Researcher: The target is holo-[acyl-carrier-protein] synthase from Tenericutes bacterium ADurb.BinA155: MAIGCDIVKMSRIKTDPDFVALILSEKEQAIYATRHNKIEFLAGHFAAKEAFLKALGTGLAGAPLKTIEILYQETGAPYIVYNKQQYAVSISHDGEYAMAVVTL

The starting nanobody, numbered sequentially, is: QVQLQESGGGLVQAGGSLRLSCAASGRTLSVKTIGWFRQAPGKEREFVAAINLRLDVTKYVDSVKGRFTISRDNSKNTVYLEMNSLKPEDTAVYYCGALTRFSYDGEDEGDYDYWGQGTQVTVSS

The predicted pose of the binder on its target:
């Protein structure tokens, strides 16, 4: 069992559409369009994707962030989809930071 | 702790080509951007090219666009700088740097956390 975590300072996140499209898949962009706090959403998704890459342990050969999808159950709980597999993730926000933990 | 080792420098005639390698070791999972910088004698270190490993995006200084290509080998912890149509003005020590914080920009040498020792590129006229 591998675990990864990451913390993201929200002030580093850009909301320009071109940058959003580099981070989020089309499915994630659809969810993003419905959310009020755009930066908080992006920061949480970025942290989750980084935590996932750390858990995978791929070194410099990692995956582009938009290929790691953070989606939501009807309960509102997030999960990761990557290469047609699902993974557990927890995302938290406090102040200027977002944090995520992923287990494989 | 990330260690970087450049290789592939040398002497080449103007118009020629070289491929530089930047091999990373240690905690390479923390590296989000690899950048290439160069320093000619008596000059400040200047940005050449960067690859953002999280966004799969590359950036180049204008003077090398169309001539240099930065890339990575997914099976290795290595980033390459392929330099074509070399000019005497490209003569410098080339350094690779590793940026461990996420940044949309990789041009500022002050943001880089780790550096290699450099490899000399000399382009004769």
């Amino acid at each position: 069992m591998a675990i990864g975590c990451d913390i993201v300072k929200m002030s580093r996140i850009k909301t320009d559409p071109d940058f959003v499209a580099l981070i989020l898949s089309e499915k994630e962009q659809a969810i993003y369009a419905t959310r009020h706090n755009k930066i908080e959403f992006l920061a949480g998704h970025f942290a989750a994707k980084e935590a996932f890459l750390k858990a995978l342990g791929t070194g410099l050969a990692g995956a582009p962030l938009k290929t790691i999808e953070i989606l939501y159950q009807e309960t509102g709980a997030p999960y990761i989809v990557y290469n047609k597999q699902q993974y557990a993730v927890s995302i938290s926000h406090d102040g200027e930071y977002a944090m995520a933990v992923v287990t494989l | 702790q990330v260690q970087l080792q450049e290789s592939g420098g040398g002497l080449v005639q103007a118009g020629g080509s070289l491929r530089l390698s930047c091999a990373a070791s240690g905690r390479t999972l923390s590296v989000k951007t690899i950048g290439w910088f160069r320093q000619a004698p008596g000059k400040e270190r200047e940005f050449v090219a960067a690859i953002n490993l999280r966004l799969d995006v590359t950036k180049y200084v204008d003077s090398v666009k169309g001539r240099f290509t930065i890339s990575r080998d997914n099976s290795k912890n290595t980033v390459y700088l392929e330099m074509n149509s070399l000019k005497p003005e490209d003569t410098a020590v080339y350094y690779c740097g590793a940026l461990t914080r996420f940044s949309y920009d990789g041009e500022d040498e002050g943001d880089y956390d780790y550096w290699g020792q450099g490899t000399q590129v000399t382009v004769s006229s």

Modeller: Every structure and outcome here is computed by prediction, and none is measured.

Researcher: Binder Arg54, in CDR2, forms a salt bridge with target Glu50, touches target Leu53 and Leu65, and shares a backbone hydrogen bond with Leu65. Does binding survive R54Y intact?

Modeller: No, it is predicted to weaken, and the mutant cannot be placed reliably on the target. A rigid aromatic ring may fit poorly here.

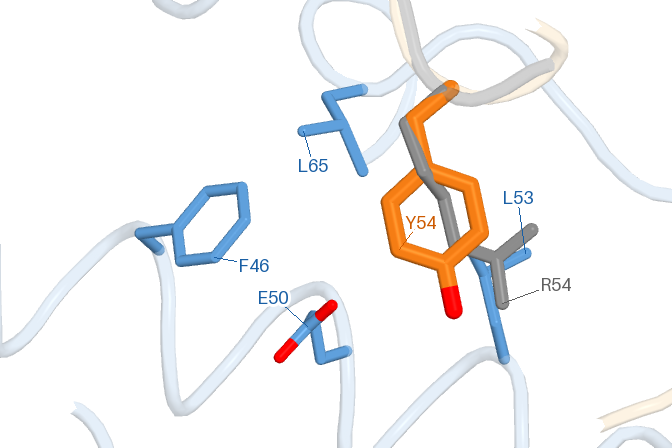
R54Y near target Phe46, Glu50, Leu53 and Leu65, with the old side chain gray, the new one orange and target residues blue. In every panel, a dashed line is a polar contact in that particular model; some don't hold up in repeat predictions, and the text doesn't count them.

Researcher: Binder Val57, also in CDR2, rests against target Leu22. Is binding preserved in the V57F mutant?

Modeller: Yes, essentially preserved in the prediction, so the starting design stays the template. Phenylalanine still meets Leu22, and binder Leu55 now reaches target Ile23. There seems to be room for extra bulk, but little reward.

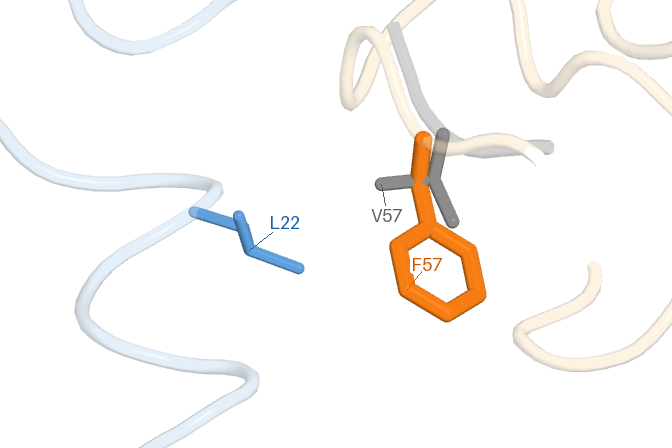
V57F beside target Leu22.

Researcher: Binder Leu55 also touches target Leu22. What is your best estimate of whether L55T strengthens, weakens or preserves binding?

Modeller: It weakens, by this estimate, and the binding geometry becomes uncertain. Threonine is shorter and more polar, so it probably covers that hydrophobic surface less well.

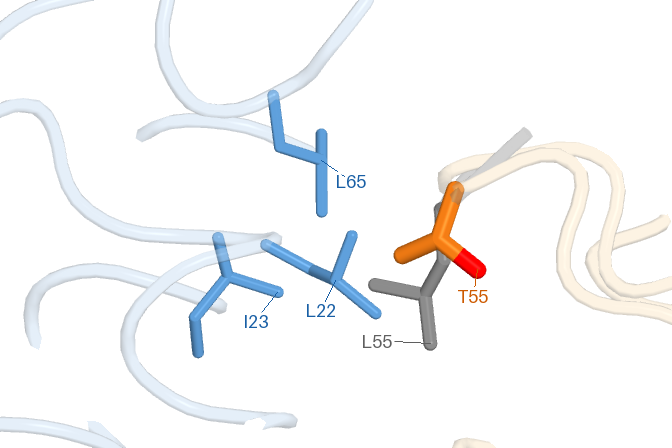
L55T with target Leu22, Ile23 and Leu65.

Researcher: Binder Tyr104, in CDR3, lies against target Ile13, Lys14, Phe19 and Ile23, and hydrogen-bonds to the Lys14 backbone. Say we engineered in Y104R. Gain, loss or no real change?

Modeller: No real change is predicted. Arginine keeps only the Phe19 contact but forms a salt bridge with target Asp16, while binder Phe102 also reaches Phe19. These gains may offset the losses.

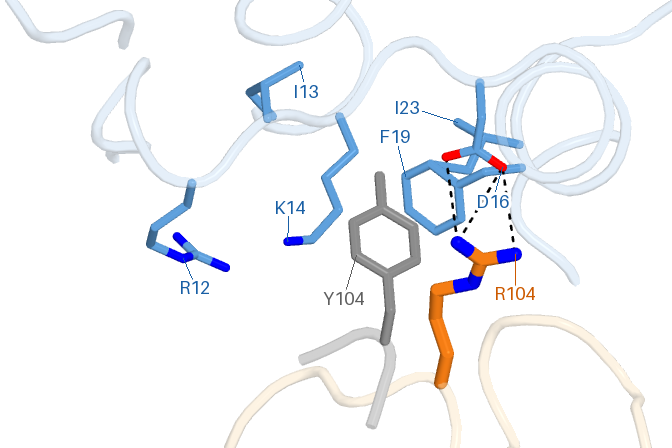
Y104R among target Arg12, Ile13, Lys14, Asp16, Phe19 and Ile23.

Researcher: The template still has Arg54 against target Glu50, Leu53 and Leu65. Does binding survive R54W intact?

Modeller: No, modelled binding weakens, with no dependable placement. As with tyrosine, a broad ring may be hard to fit where a flexible chain was.

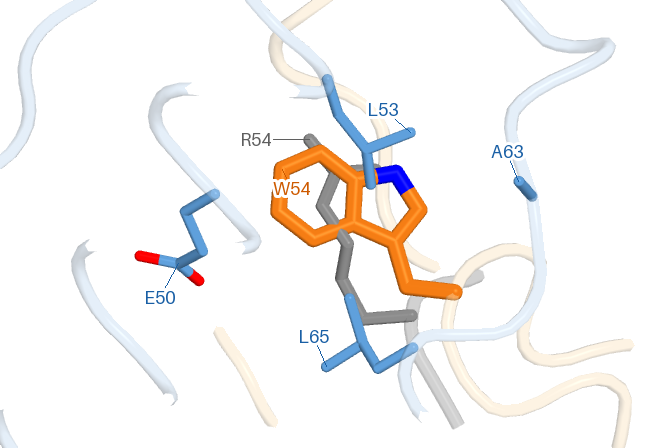
R54W near target Glu50, Leu53, Ala63 and Leu65.

Researcher: Is binding preserved with L55R, which replaces the binder leucine touching target Leu22?

Modeller: No, predicted binding is sharply reduced, and no trustworthy arrangement emerges. A charge is probably costly against this greasy surface. Together with threonine, that suggests the position needs a hydrophobic side chain.

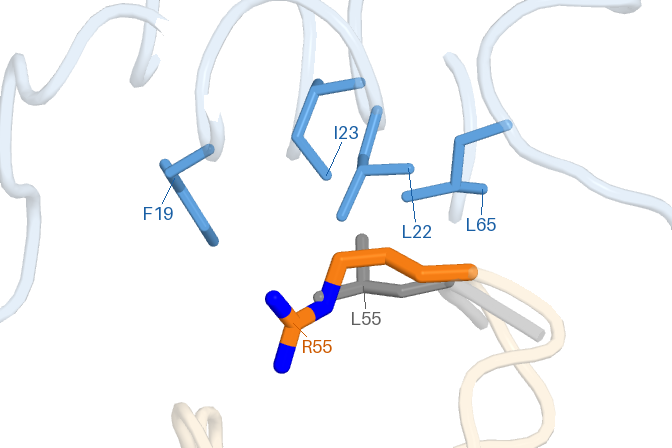
L55R with target Phe19, Leu22, Ile23 and Leu65.

Researcher: Binder Lys32, in CDR1, touches target Glu50. Would you estimate that K32R strengthens, weakens or preserves binding?

Modeller: It preserves it, by this estimate. Arginine forms salt bridges with target Asp6 and Glu50 and touches target Phe46, while binder Asn74 meets target Ala61. It also comes close to the target's Lys54, whose positive charge may cancel the benefit.

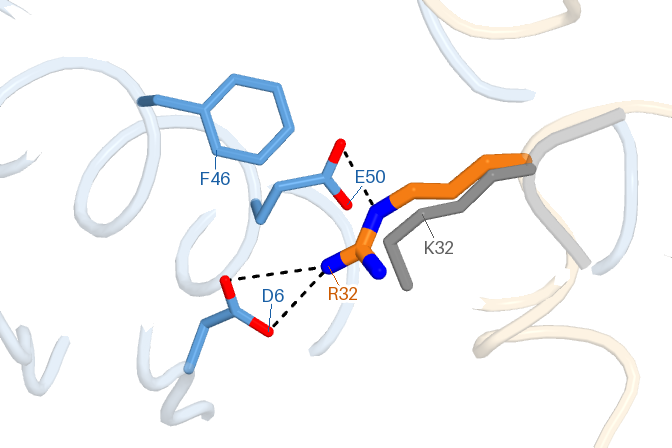
K32R near target Asp6, Phe46 and Glu50.

Researcher: Say we made R54K, changing the binder arginine that pairs with target Glu50 and touches target Leu53 and Leu65. Gain, loss or no real change?

Modeller: A predicted loss, with the complex left ill-defined. Lysine keeps the positive charge, so charge alone apparently cannot account for what arginine does here.

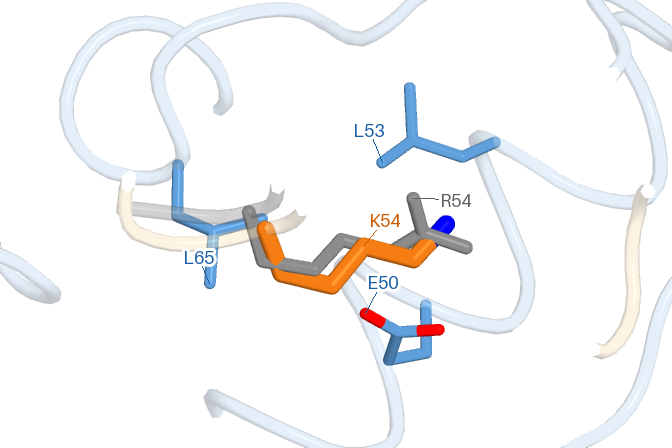
R54K beside target Glu50, Leu53 and Leu65.

Researcher: Binder Phe102, in CDR3, sits against target Phe46. Does binding survive F102Q intact?

Modeller: No, it is expected to weaken, and the binder's position becomes unclear. Polar glutamine is probably a poor replacement for the contact between two aromatic rings.

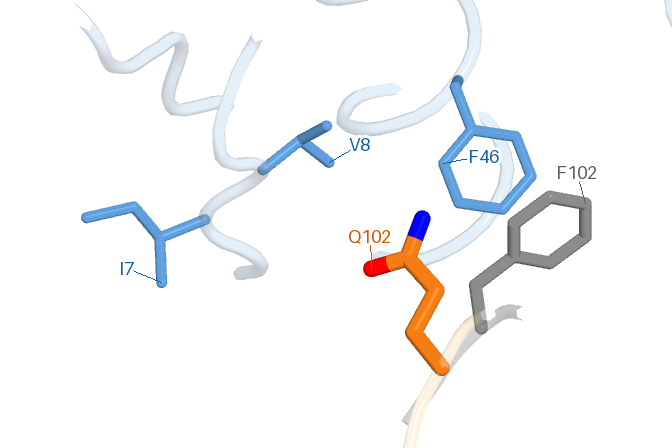
F102Q with target Ile7, Val8 and Phe46.

Researcher: R54E reverses the charge of binder Arg54, which bridges to target Glu50 and touches target Leu53 and Leu65. Is binding preserved?

Modeller: Preserved and improved, in the prediction, so this mutant becomes the template. Glu54 keeps the Leu65 contact and backbone hydrogen bond, though it sits near the like-charged Glu50. Binder Lys32 now forms the salt bridge with Glu50, binder Asp56 meets target Pro64, and binder Tyr104 loses target Ile13. Glutamate may help Lys32 take over that pairing, though the contacts don't fully explain the gain.

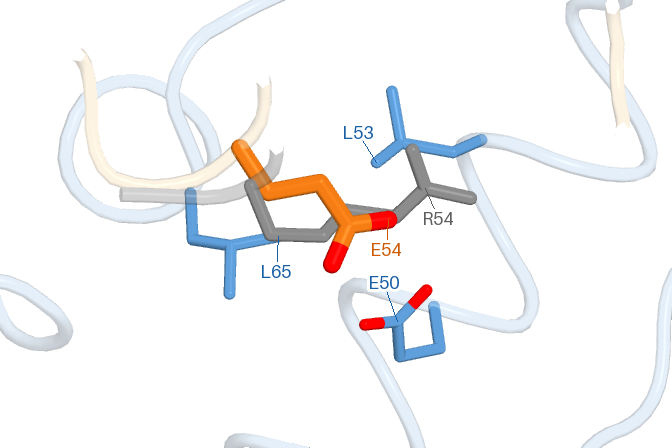
R54E beside target Glu50, Leu53 and Leu65.

Researcher: Binder Glu54 now holds target Leu65 and lies near target Glu50. What is your estimate for E54Q: stronger, weaker or preserved?

Modeller: Weaker than the new template, by this estimate. Glutamine keeps both Leu65 interactions and even hydrogen-bonds to Glu50, so the contacts alone don't account for it. Since the two side chains are so alike in shape, the negative charge itself seems useful.

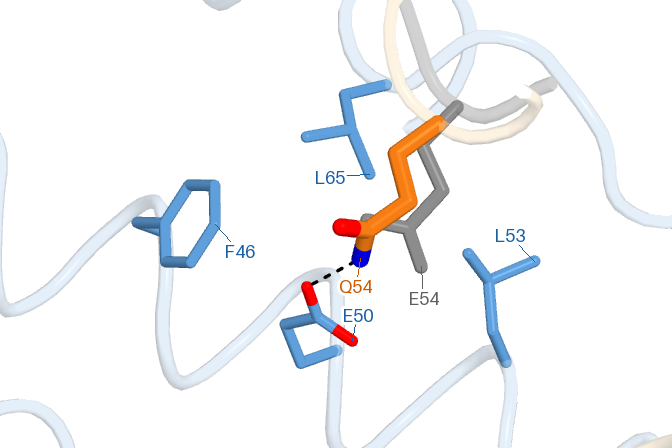
E54Q near target Phe46, Glu50, Leu53 and Leu65.

Researcher: The binder's own Leu53, in CDR2, touches target Leu60. Say we introduced L53F. Gain, loss or no real change?

Modeller: No real change in computed binding. Phenylalanine keeps the Leu60 contact. Elsewhere, binder Phe102 gains target Phe19, and binder Tyr104 loses its hydrogen bond to target Lys14. Either hydrophobic side chain seems adequate.

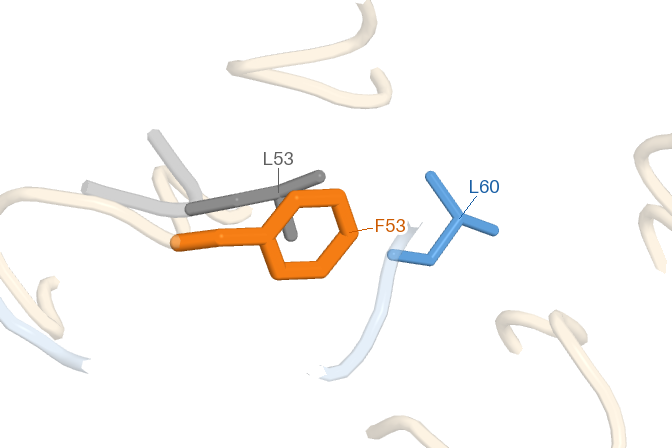
L53F against target Leu60.

Researcher: Does binding survive E54D intact, shortening the binder glutamate that touches target Leu65 near Glu50?

Modeller: No, the prediction is that it weakens. Aspartate keeps the charge and the same contacts, which leaves the cause unclear. Glutamate's extra carbon may position the charge better.

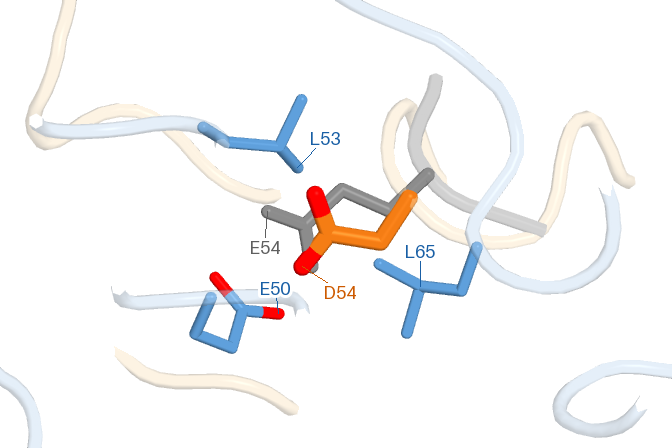
E54D with target Glu50, Leu53 and Leu65.

Researcher: Is binding preserved if that same glutamate, next to target Leu65 and Glu50, is replaced through E54F?

Modeller: No, modelled binding is greatly reduced, and no credible docking remains. Phenylalanine removes the charge and adds a ring, echoing tyrosine and tryptophan. This spot appears ill-suited to aromatics despite the nearby leucines.

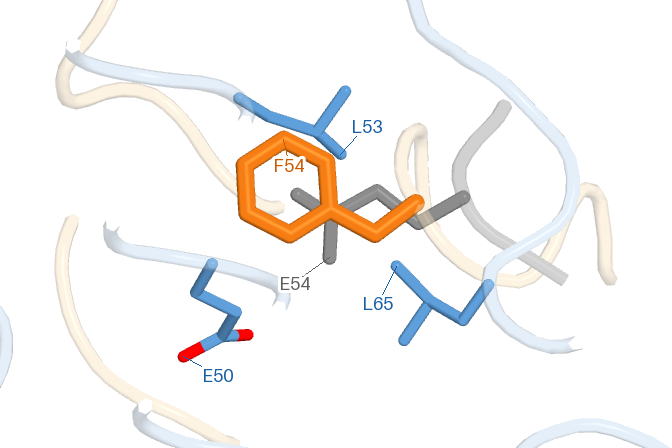
E54F near target Glu50, Leu53 and Leu65.

Researcher: In the template, binder Tyr104 touches target Lys14, Phe19 and Ile23, and hydrogen-bonds to the Lys14 backbone. Would Y104F strengthen, weaken or preserve binding?

Modeller: Weaken it, by this estimate. The ring still meets Lys14 and Phe19, but the hydrogen bond and Ile23 contact disappear. Tyrosine's hydroxyl probably provides a polar anchor, which arginine may have replaced with its salt bridge.

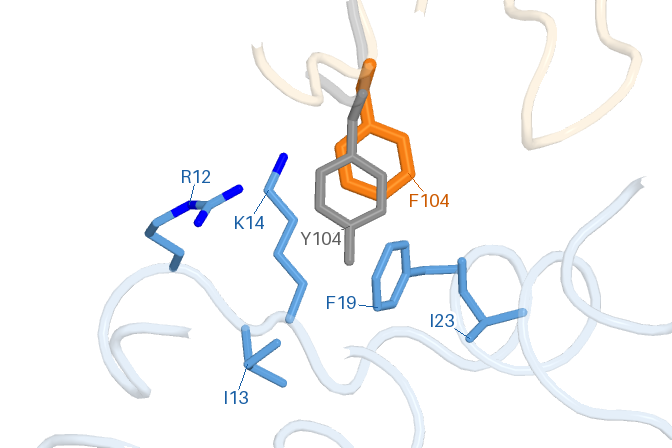
Y104F among target Arg12, Ile13, Lys14, Phe19 and Ile23.

Researcher: Binder Leu29, in CDR1, touches target Gly57. Say we engineered in L29F. Gain, loss or no real change?

Modeller: A predicted gain, and the substitution is carried forward. Phenylalanine touches the same Gly57, so no new partner explains it. Glycine leaves the backbone exposed, and a flat ring may cover it better.

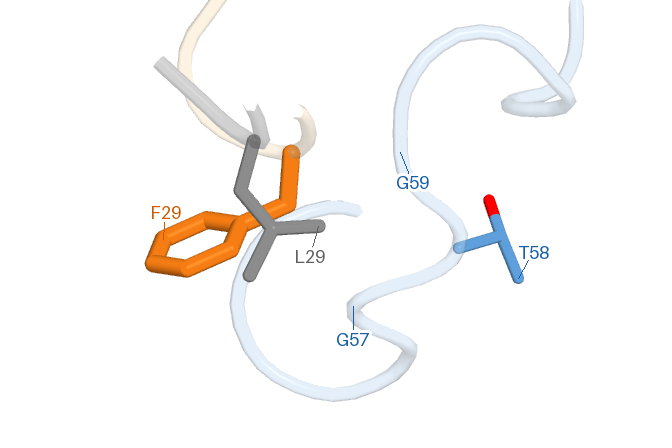
L29F beside target Gly57, Thr58 and Gly59.

Researcher: Which design comes out best overall?

Modeller: The one combining R54E and L29F. It is predicted to bind far better than the start, with moderate confidence in the interface. Its sequence is: QVQLQESGGGLVQAGGSLRLSCAASGRTFSVKTIGWFRQAPGKEREFVAAINLELDVTKYVDSVKGRFTISRDNSKNTVYLEMNSLKPEDTAVYYCGALTRFSYDGEDEGDYDYWGQGTQVTVSS

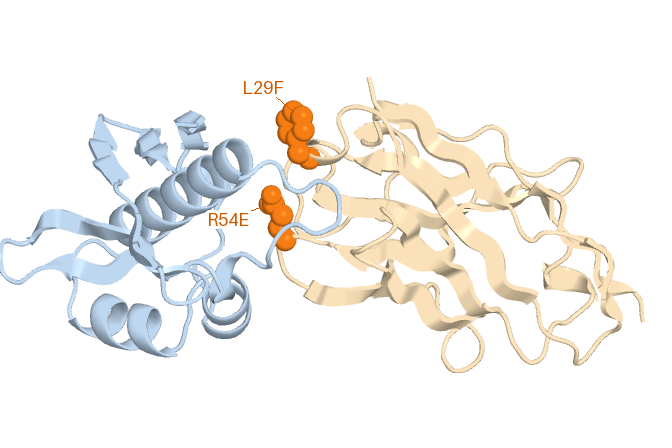
The final complex, with the target pale blue, the binder pale orange and the substituted side chains Phe29 and Glu54 as orange spheres.

Researcher: What does this target want from a binder?

Modeller: The predictions favor hydrophobic cover with a few well-placed polar groups. On the binder, that means Phe29 over target Gly57, Leu55 against target Leu22 and Phe102 against target Phe46. Binder Ala24, Val31, Leu53 and Asn77 gather around target Leu60, with Asn77 hydrogen-bonding to its backbone.

At binder position 54 they favor glutamate, backbone-bonded to target Leu65, while binder Lys32 pairs with target Glu50. Position 104 appears to need a side chain that can both touch target Phe19 and make a polar link, as tyrosine does.

They argue against aromatics or lysine at 54, trading its glutamate for glutamine or aspartate, polar or charged replacements at 55, glutamine at 102 and removing Tyr104's hydroxyl. Larger side chains at 32, 53 and 57 are tolerated but bring no predicted advantage.